Client: The target is a bacterial UPF0033 domain-containing protein. Its site is a mostly helical surface with adjoining loops.

Target sequence: MPDQRMIDARGAFCPQPLDELVAAISHADIGDVFEVLSSDKGATNDIPTWARKCGHELLGMEEVRGYWSIRVRKSK

Starting minibinder: SRAERERAHSRFILDALEFLVEQWEERIESEEGRRVLRELKRVFEEYRRKFYEGASFEELERLGREYWRYDKELQRIQKEDRERRARAQ

Predicted structure:
């Protein structure tokens, strides 16, 4: 079964939320899901753009009081 | 095969590091940060060159670890720069 993990990057500045996602997803299995939490709005551009370029799936993105939740699935 | 998985992993890393370098270039402002960014870019460029030259997985992994060392240093510098600016206001 694919694993799901949360990466709490609230309080960090871009591109650190993406840094953490890249590091974690590089060791993950195809199908694993990551939820990244960020208080820097730049992550709402960085992460989807990177996922699209690298062939990963953006599952969703929500704004939650003062931060964003961005979900990505490793596709390759 | 193991070799195919290693090559795919190295390609993944190459593409990810290229994107991250671009993001750091847009965000690093201080003189100290620019010096470290220059070194991070040099390591990335060596990784890219070695990847296309067919370097071993071990050599590419060593370069990747060097990249992440500079990346961590940039994270520290960025945090300090942000904190310094906040105090100076």
């Amino acid at each position: 079964m694919p694993d799901q993990r949360m990466i709490d990057a609230r309080g960090a500045f871009c591109p650190q939320p993406l840094d953490e996602l890249v590091a974690a997803i590089s060791h993950a299995d195809i199908g694993d899901v990551f939820e990244v939490l960020s208080s820097d709005k730049g992550a709402t551009n960085d992460i989807p753009t990177w996922a699209r370029k690298c062939g990963h799936e953006l599952l969703g993105m929500e704004e939650v009081r003062g931060y964003w939740s961005i979900r990505v699935r490793k596709s390759k | 095969s193991r070799a195919e998985r290693e090559r795919a992993h190295s390609r993944f890393i190459l593409d990810a590091l290229e994107f991250l370098v671009e993001q750091w270039e847009e965000r690093i402002e201080s003189e100290e940060g620019r010096r470290v960014l220059r070194e991070l870019k040099r390591v990335f460029e060596e990784y890219r060159r070695k990847f296309y030259e067919g370097a071993s997985f071990e050599e590419l992994e060593r370069l990747g670890r060097e990249y992440w060392r500079y990346d961590k240093e940039l994270q520290r510098i960025q945090k300090e720069d942000r904190e310094r600016r906040a105090r100076a206001q």

Consultant: That site includes nonpolar target residues such as Pro15, Leu18, Val22 and Trp50, the acids Asp19 and Asp46, and polar Ser26 and His27. All structures and binding effects discussed here are computed predictions, not laboratory measurements. Each candidate carries replacements in the binder and is compared with the parent, the best design so far.

Client: Binder Gln75, in helix 3, touches target Gln16 and hydrogen-bonds to Asp19. Would p.Gln75Met be a gain or a loss?

Consultant: Neither, by prediction, so the parent stays. Methionine keeps the contact with target Gln16 but loses the hydrogen bond. A new bond from binder Gln78 to target Gln16 may compensate.

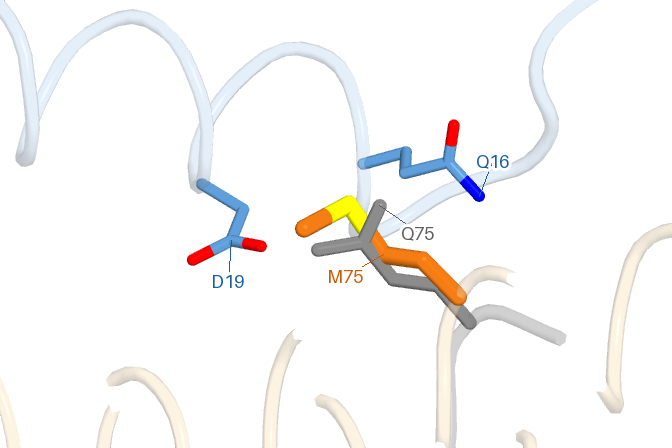
Close-up of p.Gln75Met, with the old side chain gray, the new one orange, and target Gln16 and Asp19 blue. Dashes in these pictures mark polar contacts in a single prediction; the discussion ignores those that don't recur across predictions.

Client: Binder Arg27, in helix 1, meets target Cys14 and forms a salt bridge with Asp46. Is complex formation favoured or disfavoured by p.Arg27Phe?

Consultant: Strongly disfavoured in the model, which finds no reliable bound arrangement. Phenylalanine cannot pair with an acid, so losing the salt bridge is a plausible cause.

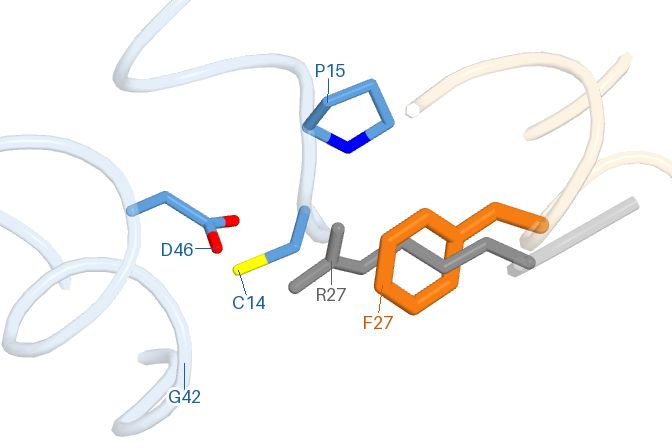
p.Arg27Phe beside target Cys14, Pro15 and Asp46.

Client: Binder Gln78, in helix 3, rests against target Phe13 and hydrogen-bonds to the Cys14 backbone. Does p.Gln78Tyr improve complementarity?

Consultant: No, predicted binding worsens sharply, and the binder's placement becomes uncertain. A bulky ring probably cannot reproduce the flexible amide's bond to that target loop.

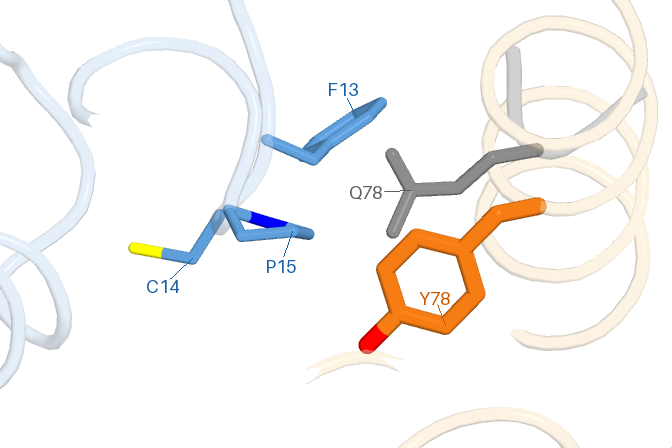
p.Gln78Tyr beside target Phe13, Cys14 and Pro15.

Client: In helix 1, binder Phe19 contacts target Leu18, Thr49 and Trp50, while binder Leu20 contacts target Leu18, Asp19 and Val22. Could p.Phe19Leu/p.Leu20Phe boost affinity?

Consultant: No, expected binding falls greatly, and no convincing complex emerges. The swap preserves overall hydrophobicity, suggesting that shape matters here, though either replacement could be responsible.

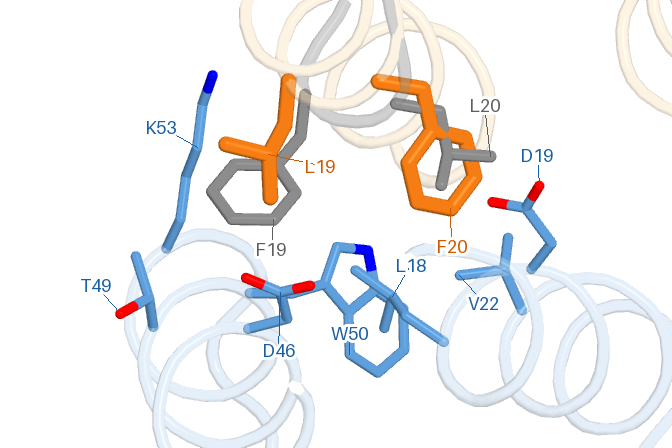
p.Phe19Leu/p.Leu20Phe with target Leu18, Asp19, Val22, Thr49 and Trp50.

Client: Binder Gln23, in helix 1, touches target Pro15. How would you characterise the impact of p.Gln23Trp on the bound state?

Consultant: It is predicted to be greatly stabilised, and this candidate becomes the parent. Tryptophan lies against target Cys14, Pro15 and Asp46, and hydrogen-bonds to that aspartate. The indole likely suits this spot by combining a broad nonpolar face with an NH donor.

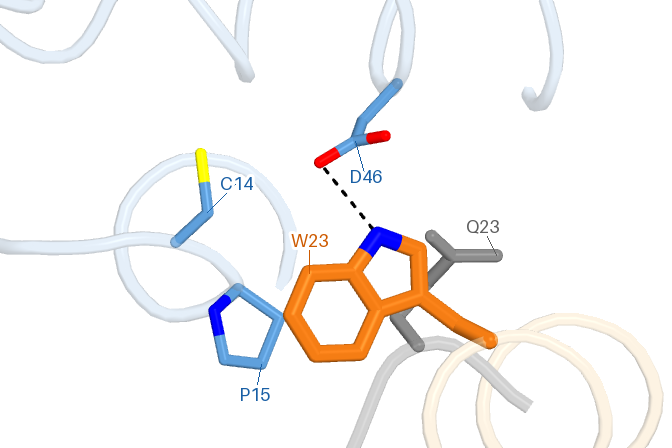
p.Gln23Trp with target Cys14, Pro15 and Asp46.

Client: Binder Phe19 now touches target Leu18, Thr49, Trp50 and Lys53. Binder Asp71, in helix 3, sits near the like-charged target Asp19. Where does p.Phe19Val/p.Asp71His stand relative to the parent?

Consultant: Far behind in predicted binding, with no dependable pose. Losing the aromatic ring may outweigh any relief of charge repulsion, but the two effects cannot be separated.

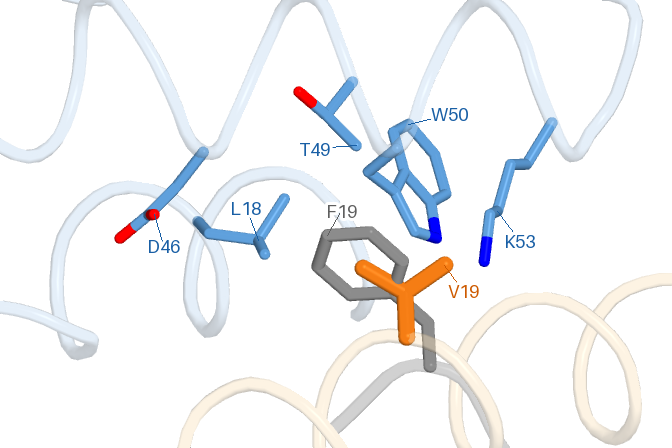
p.Phe19Val with target Leu18, Thr49, Trp50 and Lys53.

Client: Binder Phe12, in helix 1, contacts target Val22, Ile25, Ser26, Trp50 and His56, and binder Leu20 contacts target Leu18. Is p.Phe12Gly/p.Leu20Glu a gain or a loss?

Consultant: A large predicted loss, leaving the complex unresolved. Glycine removes the side chain and tends to weaken helices, while glutamate brings charge to a nonpolar contact. Either could explain it.

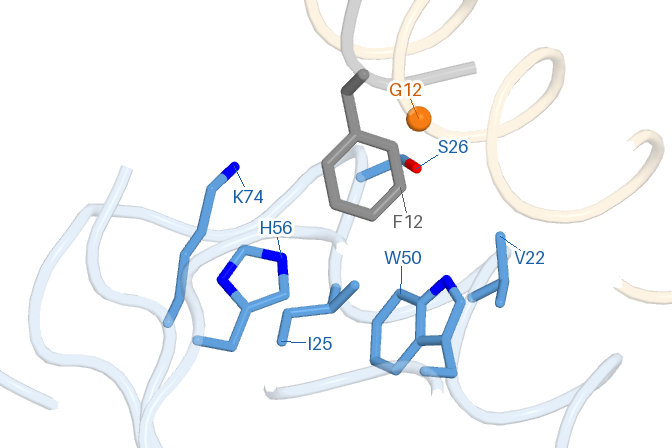
p.Phe12Gly with target Val22, Ile25, Ser26, Trp50 and His56.

Client: Binder His9, in helix 1, touches target Ser26 and His27 and hydrogen-bonds to the Ser26 backbone. Does p.His9Asn favour or disfavour complex formation?

Consultant: Neither; the prediction is about level, and the parent stays. Asparagine loses target His27 but keeps the contact and backbone bond with Ser26, apparently enough to stand in for histidine.

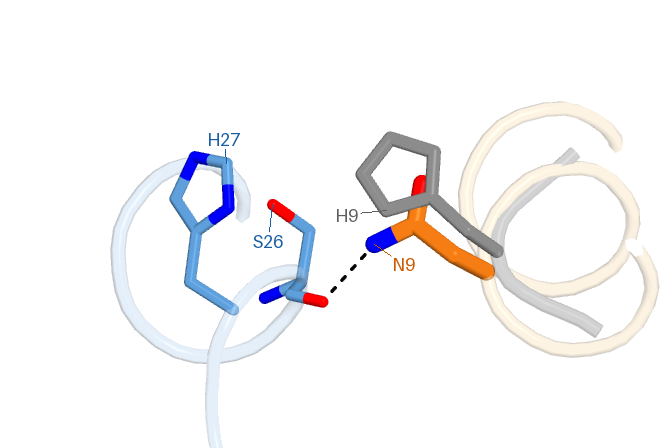
p.His9Asn beside target Ser26 and His27.

Client: Binder Ala16, in helix 1, meets target Val22, and binder Arg82, in helix 3, meets target Phe13. Does p.Ala16Met/p.Arg82Met improve the fit?

Consultant: No, modelled binding is much worse, without a trustworthy pose. Methionine may be too large for the space alanine occupies, although the arginine replacement could contribute.

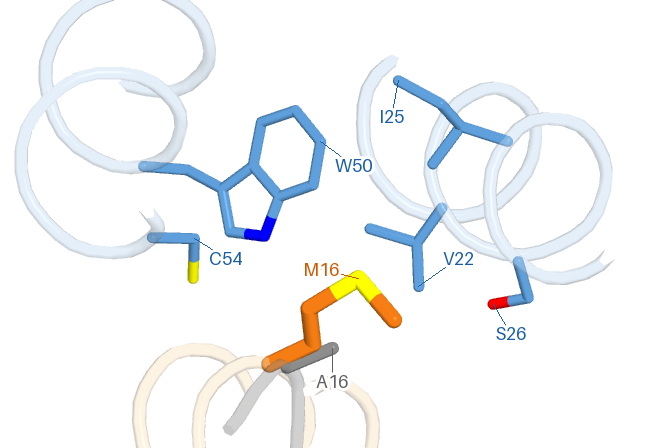
p.Ala16Met with target Val22, Ile25, Trp50 and Cys54.

Client: Binder Ile13, in helix 1, only grazes target Ser26. Binder Gln75 touches target Pro15 and hydrogen-bonds to Asp19. Could p.Ile13Met/p.Gln75Met boost affinity?

Consultant: Yes, predicted binding improves, and both replacements enter the parent. Binder Met13 reaches target Val22, while binder Met75 lies across target Pro15 and Gln16. Flexible nonpolar chains may follow these surfaces better. Since p.Gln75Met alone is level in the starting design, the gain may depend on Met13 or the changed background.

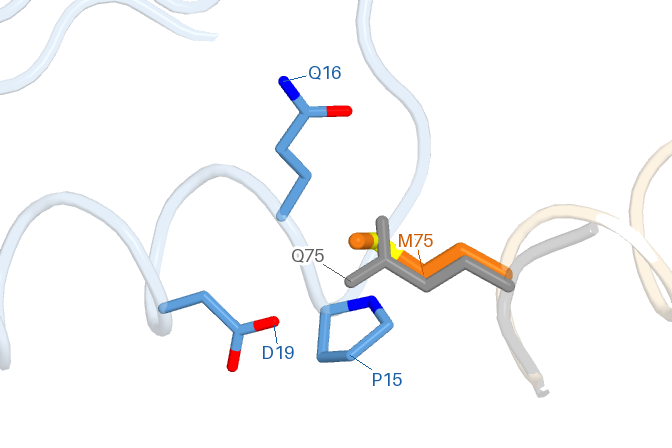
p.Gln75Met with target Pro15, Gln16 and Asp19.

Client: Binder His9 still touches target Ser26 and bonds to its backbone. How does p.His9Gln affect the bound state?

Consultant: Its predicted stability is essentially unaltered, so the parent stays. Glutamine still touches target Ser26 but hydrogen-bonds to His27 instead, seemingly an even trade.

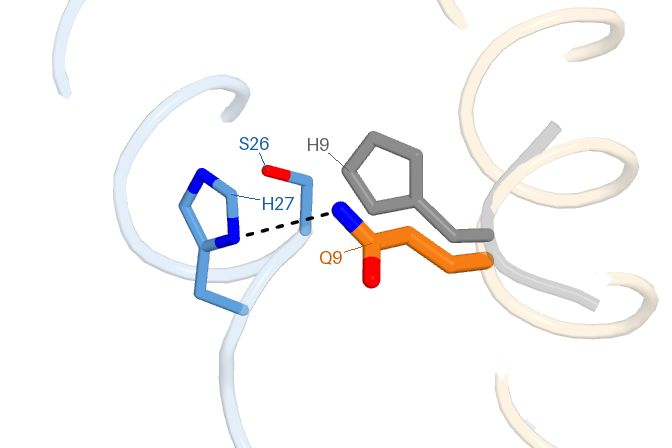
p.His9Gln beside target Ser26 and His27.

Client: In helix 3, binder Trp68 covers target Asp19 and Val22, and binder Met75 covers target Pro15 and Gln16. Where does p.Trp68Phe/p.Met75Asn stand?

Consultant: Far behind the parent, by prediction. The smaller ring keeps target Asp19 but loses Val22. Asparagine hydrogen-bonds to target Asp19 but gives up Pro15 and Gln16. The lost packing probably outweighs that bond and new contacts with target Phe13 and Cys14, though neither replacement is isolated.

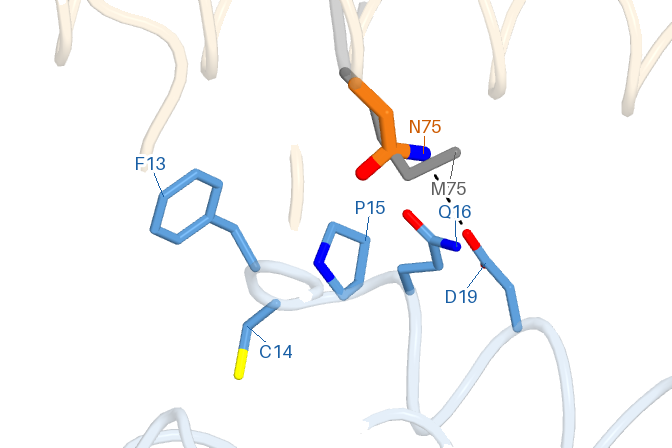
p.Met75Asn with target Pro15, Gln16 and Asp19.

Client: With binder Met75 against target Pro15 and Gln16, and binder Arg82 against target Phe13, would p.Met75Gln/p.Arg82Ile be a gain or a loss?

Consultant: A predicted loss. Glutamine keeps target Gln16 and bonds to Asp19 but loses Pro15, while isoleucine still meets target Phe13. Reduced packing on the proline may matter, but so may removing arginine.

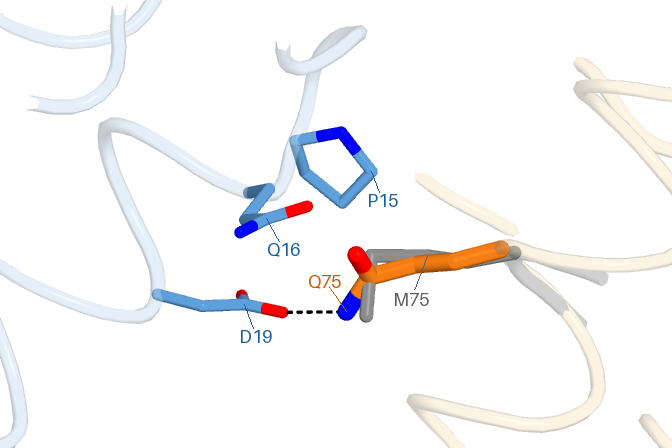
p.Met75Gln with target Pro15, Gln16 and Asp19.

Client: Binder His9 bonds to the target Ser26 backbone, and binder Phe12 contacts target Val22, Ile25, Ser26, Trp50 and His56. Is complex formation favoured or disfavoured by p.His9Asn/p.Phe12Val?

Consultant: Favoured in the model, and both are carried forward. Valine touches only target Ser26, but asparagine hydrogen-bonds to target Lys74 and the backbones of Ser26 and Ala28. Binder Glu61 gains a bond to target His27, binder Ala16 meets target Trp50, and binder Met13 shifts from target Val22 to Ser26. Asparagine alone is level in an earlier parent, so a smaller neighbour may let this polar network form.

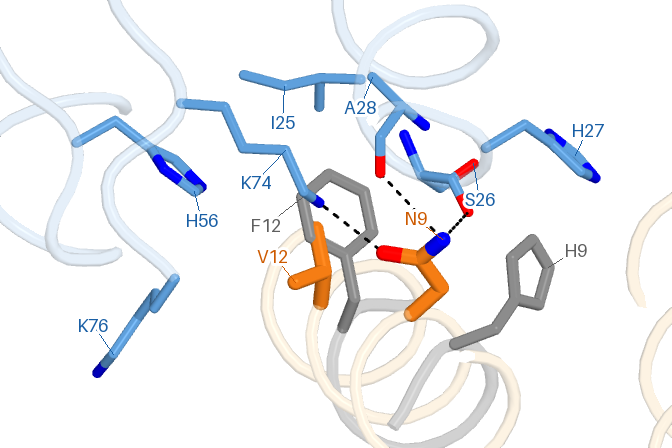
p.His9Asn/p.Phe12Val with target Ser26, His27, Ala28, His56 and Lys74.

Client: Binder Ala16 now sits against target Val22 and Trp50. Does p.Ala16Leu improve complementarity?

Consultant: No, computed binding worsens greatly. Leucine keeps both contacts and adds target Leu18, but binder Asn9 loses its bond to the target Ala28 backbone. Extra bulk may wedge the helix out of position, which would also fit the candidate with methionine here.

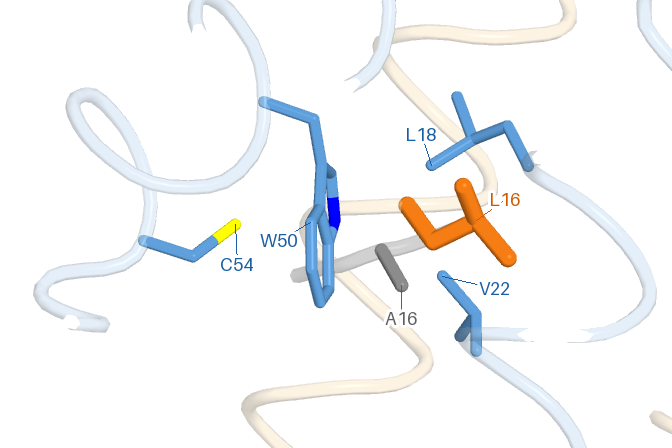
p.Ala16Leu with target Leu18, Val22, Trp50 and Cys54.

Client: Binder Glu61, in helix 3, touches and hydrogen-bonds to target His27. Could p.Glu61Ile boost affinity?

Consultant: No, expected binding stays about level, and the parent is kept. Isoleucine only brushes target His27, and binder Asn9 again loses its bond to target Ala28. Neither bond seems essential, so losing the latter probably cannot by itself explain the p.Ala16Leu result.

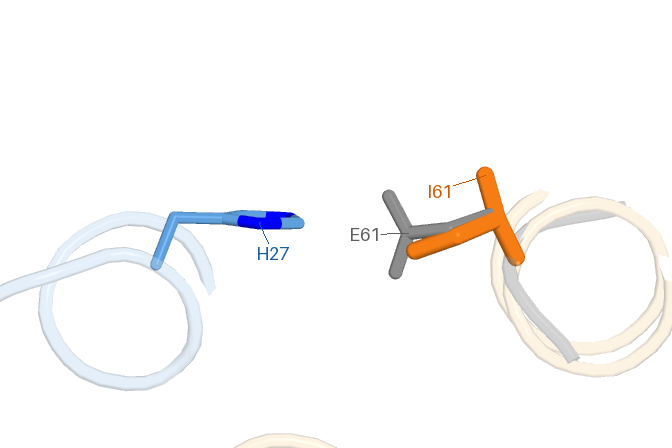
p.Glu61Ile beside target His27.

Client: Binder Trp23 covers target Cys14, Pro15 and Asp46, bonding to the aspartate, and binder Arg82 touches target Phe13. What does p.Trp23Val/p.Arg82Met do to the bound state?

Consultant: It is strongly destabilised in the prediction. Valine reaches only target Pro15, while methionine keeps target Phe13. Binder Arg27 regains its salt bridge to target Asp46, but binder Asn9 loses both backbone bonds. Removing the indole is the likelier cause, given its earlier benefit alone, though p.Arg82Met may contribute.

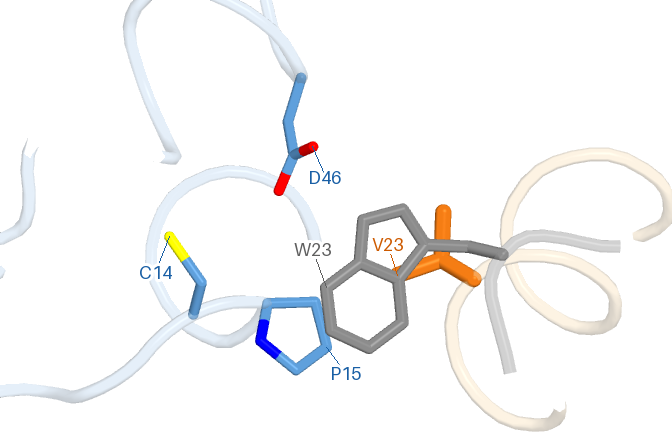
p.Trp23Val with target Cys14, Pro15 and Asp46.

Client: Binder Asn9 bonds to target Ser26, Ala28 and Lys74, and binder Met75 touches target Pro15 and Gln16. Where does p.Asn9Phe/p.Met75Gln stand relative to the parent?

Consultant: Behind it in predicted binding. Phenylalanine rests on target Ser26 and His27 without hydrogen bonds. Glutamine keeps methionine's contacts and adds a bond to target Asp19. Losing asparagine's polar network is a plausible reason, but the pairing leaves that open.

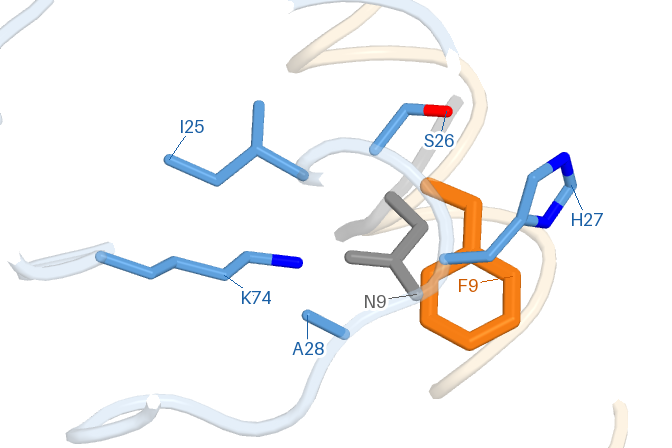
p.Asn9Phe with target Ser26, His27, Ala28 and Lys74.

Client: Which design is best overall?

Consultant: The one carrying p.His9Asn/p.Phe12Val/p.Ile13Met/p.Gln23Trp/p.Gln75Met. It is predicted to bind far better than the start, with a confidently modelled interface.

Its sequence: SRAERERANSRVMLDALEFLVEWWEERIESEEGRRVLRELKRVFEEYRRKFYEGASFEELERLGREYWRYDKELMRIQKEDRERRARAQ

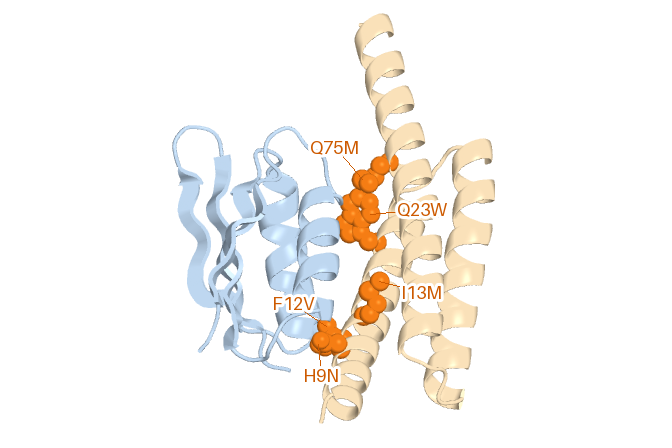
The whole final complex, with the target pale blue, the binder pale orange, and side chains that differ from the start as orange spheres.

Client: What does this target want from a binder?

Consultant: The predictions most clearly favour tryptophan at binder position 23, covering target Cys14 and Pro15 while bonding to Asp46. They also favour a small alanine at 16, facing target Val22 and Trp50.

Paired replacements give less certain support to binder Phe19 and Leu20 around target Leu18, binder Trp68 over target Val22, and methionines at binder positions 13 and 75. Near target Ser26, the predictions favour a hydrogen-bonding asparagine at binder position 9 together with valine at 12. Binder position 61 looks tolerant.

They argue against bulk at binder position 16 and, from pairs, against shrinking 19, 23 or 68, or combining glycine at 12 with charge at 20. In the starting design, they also disfavour aromatic rings in place of binder Arg27 or Gln78. Every candidate replacing binder Arg82 falls behind, always alongside another change, so keeping it against target Phe13 is the cautious choice.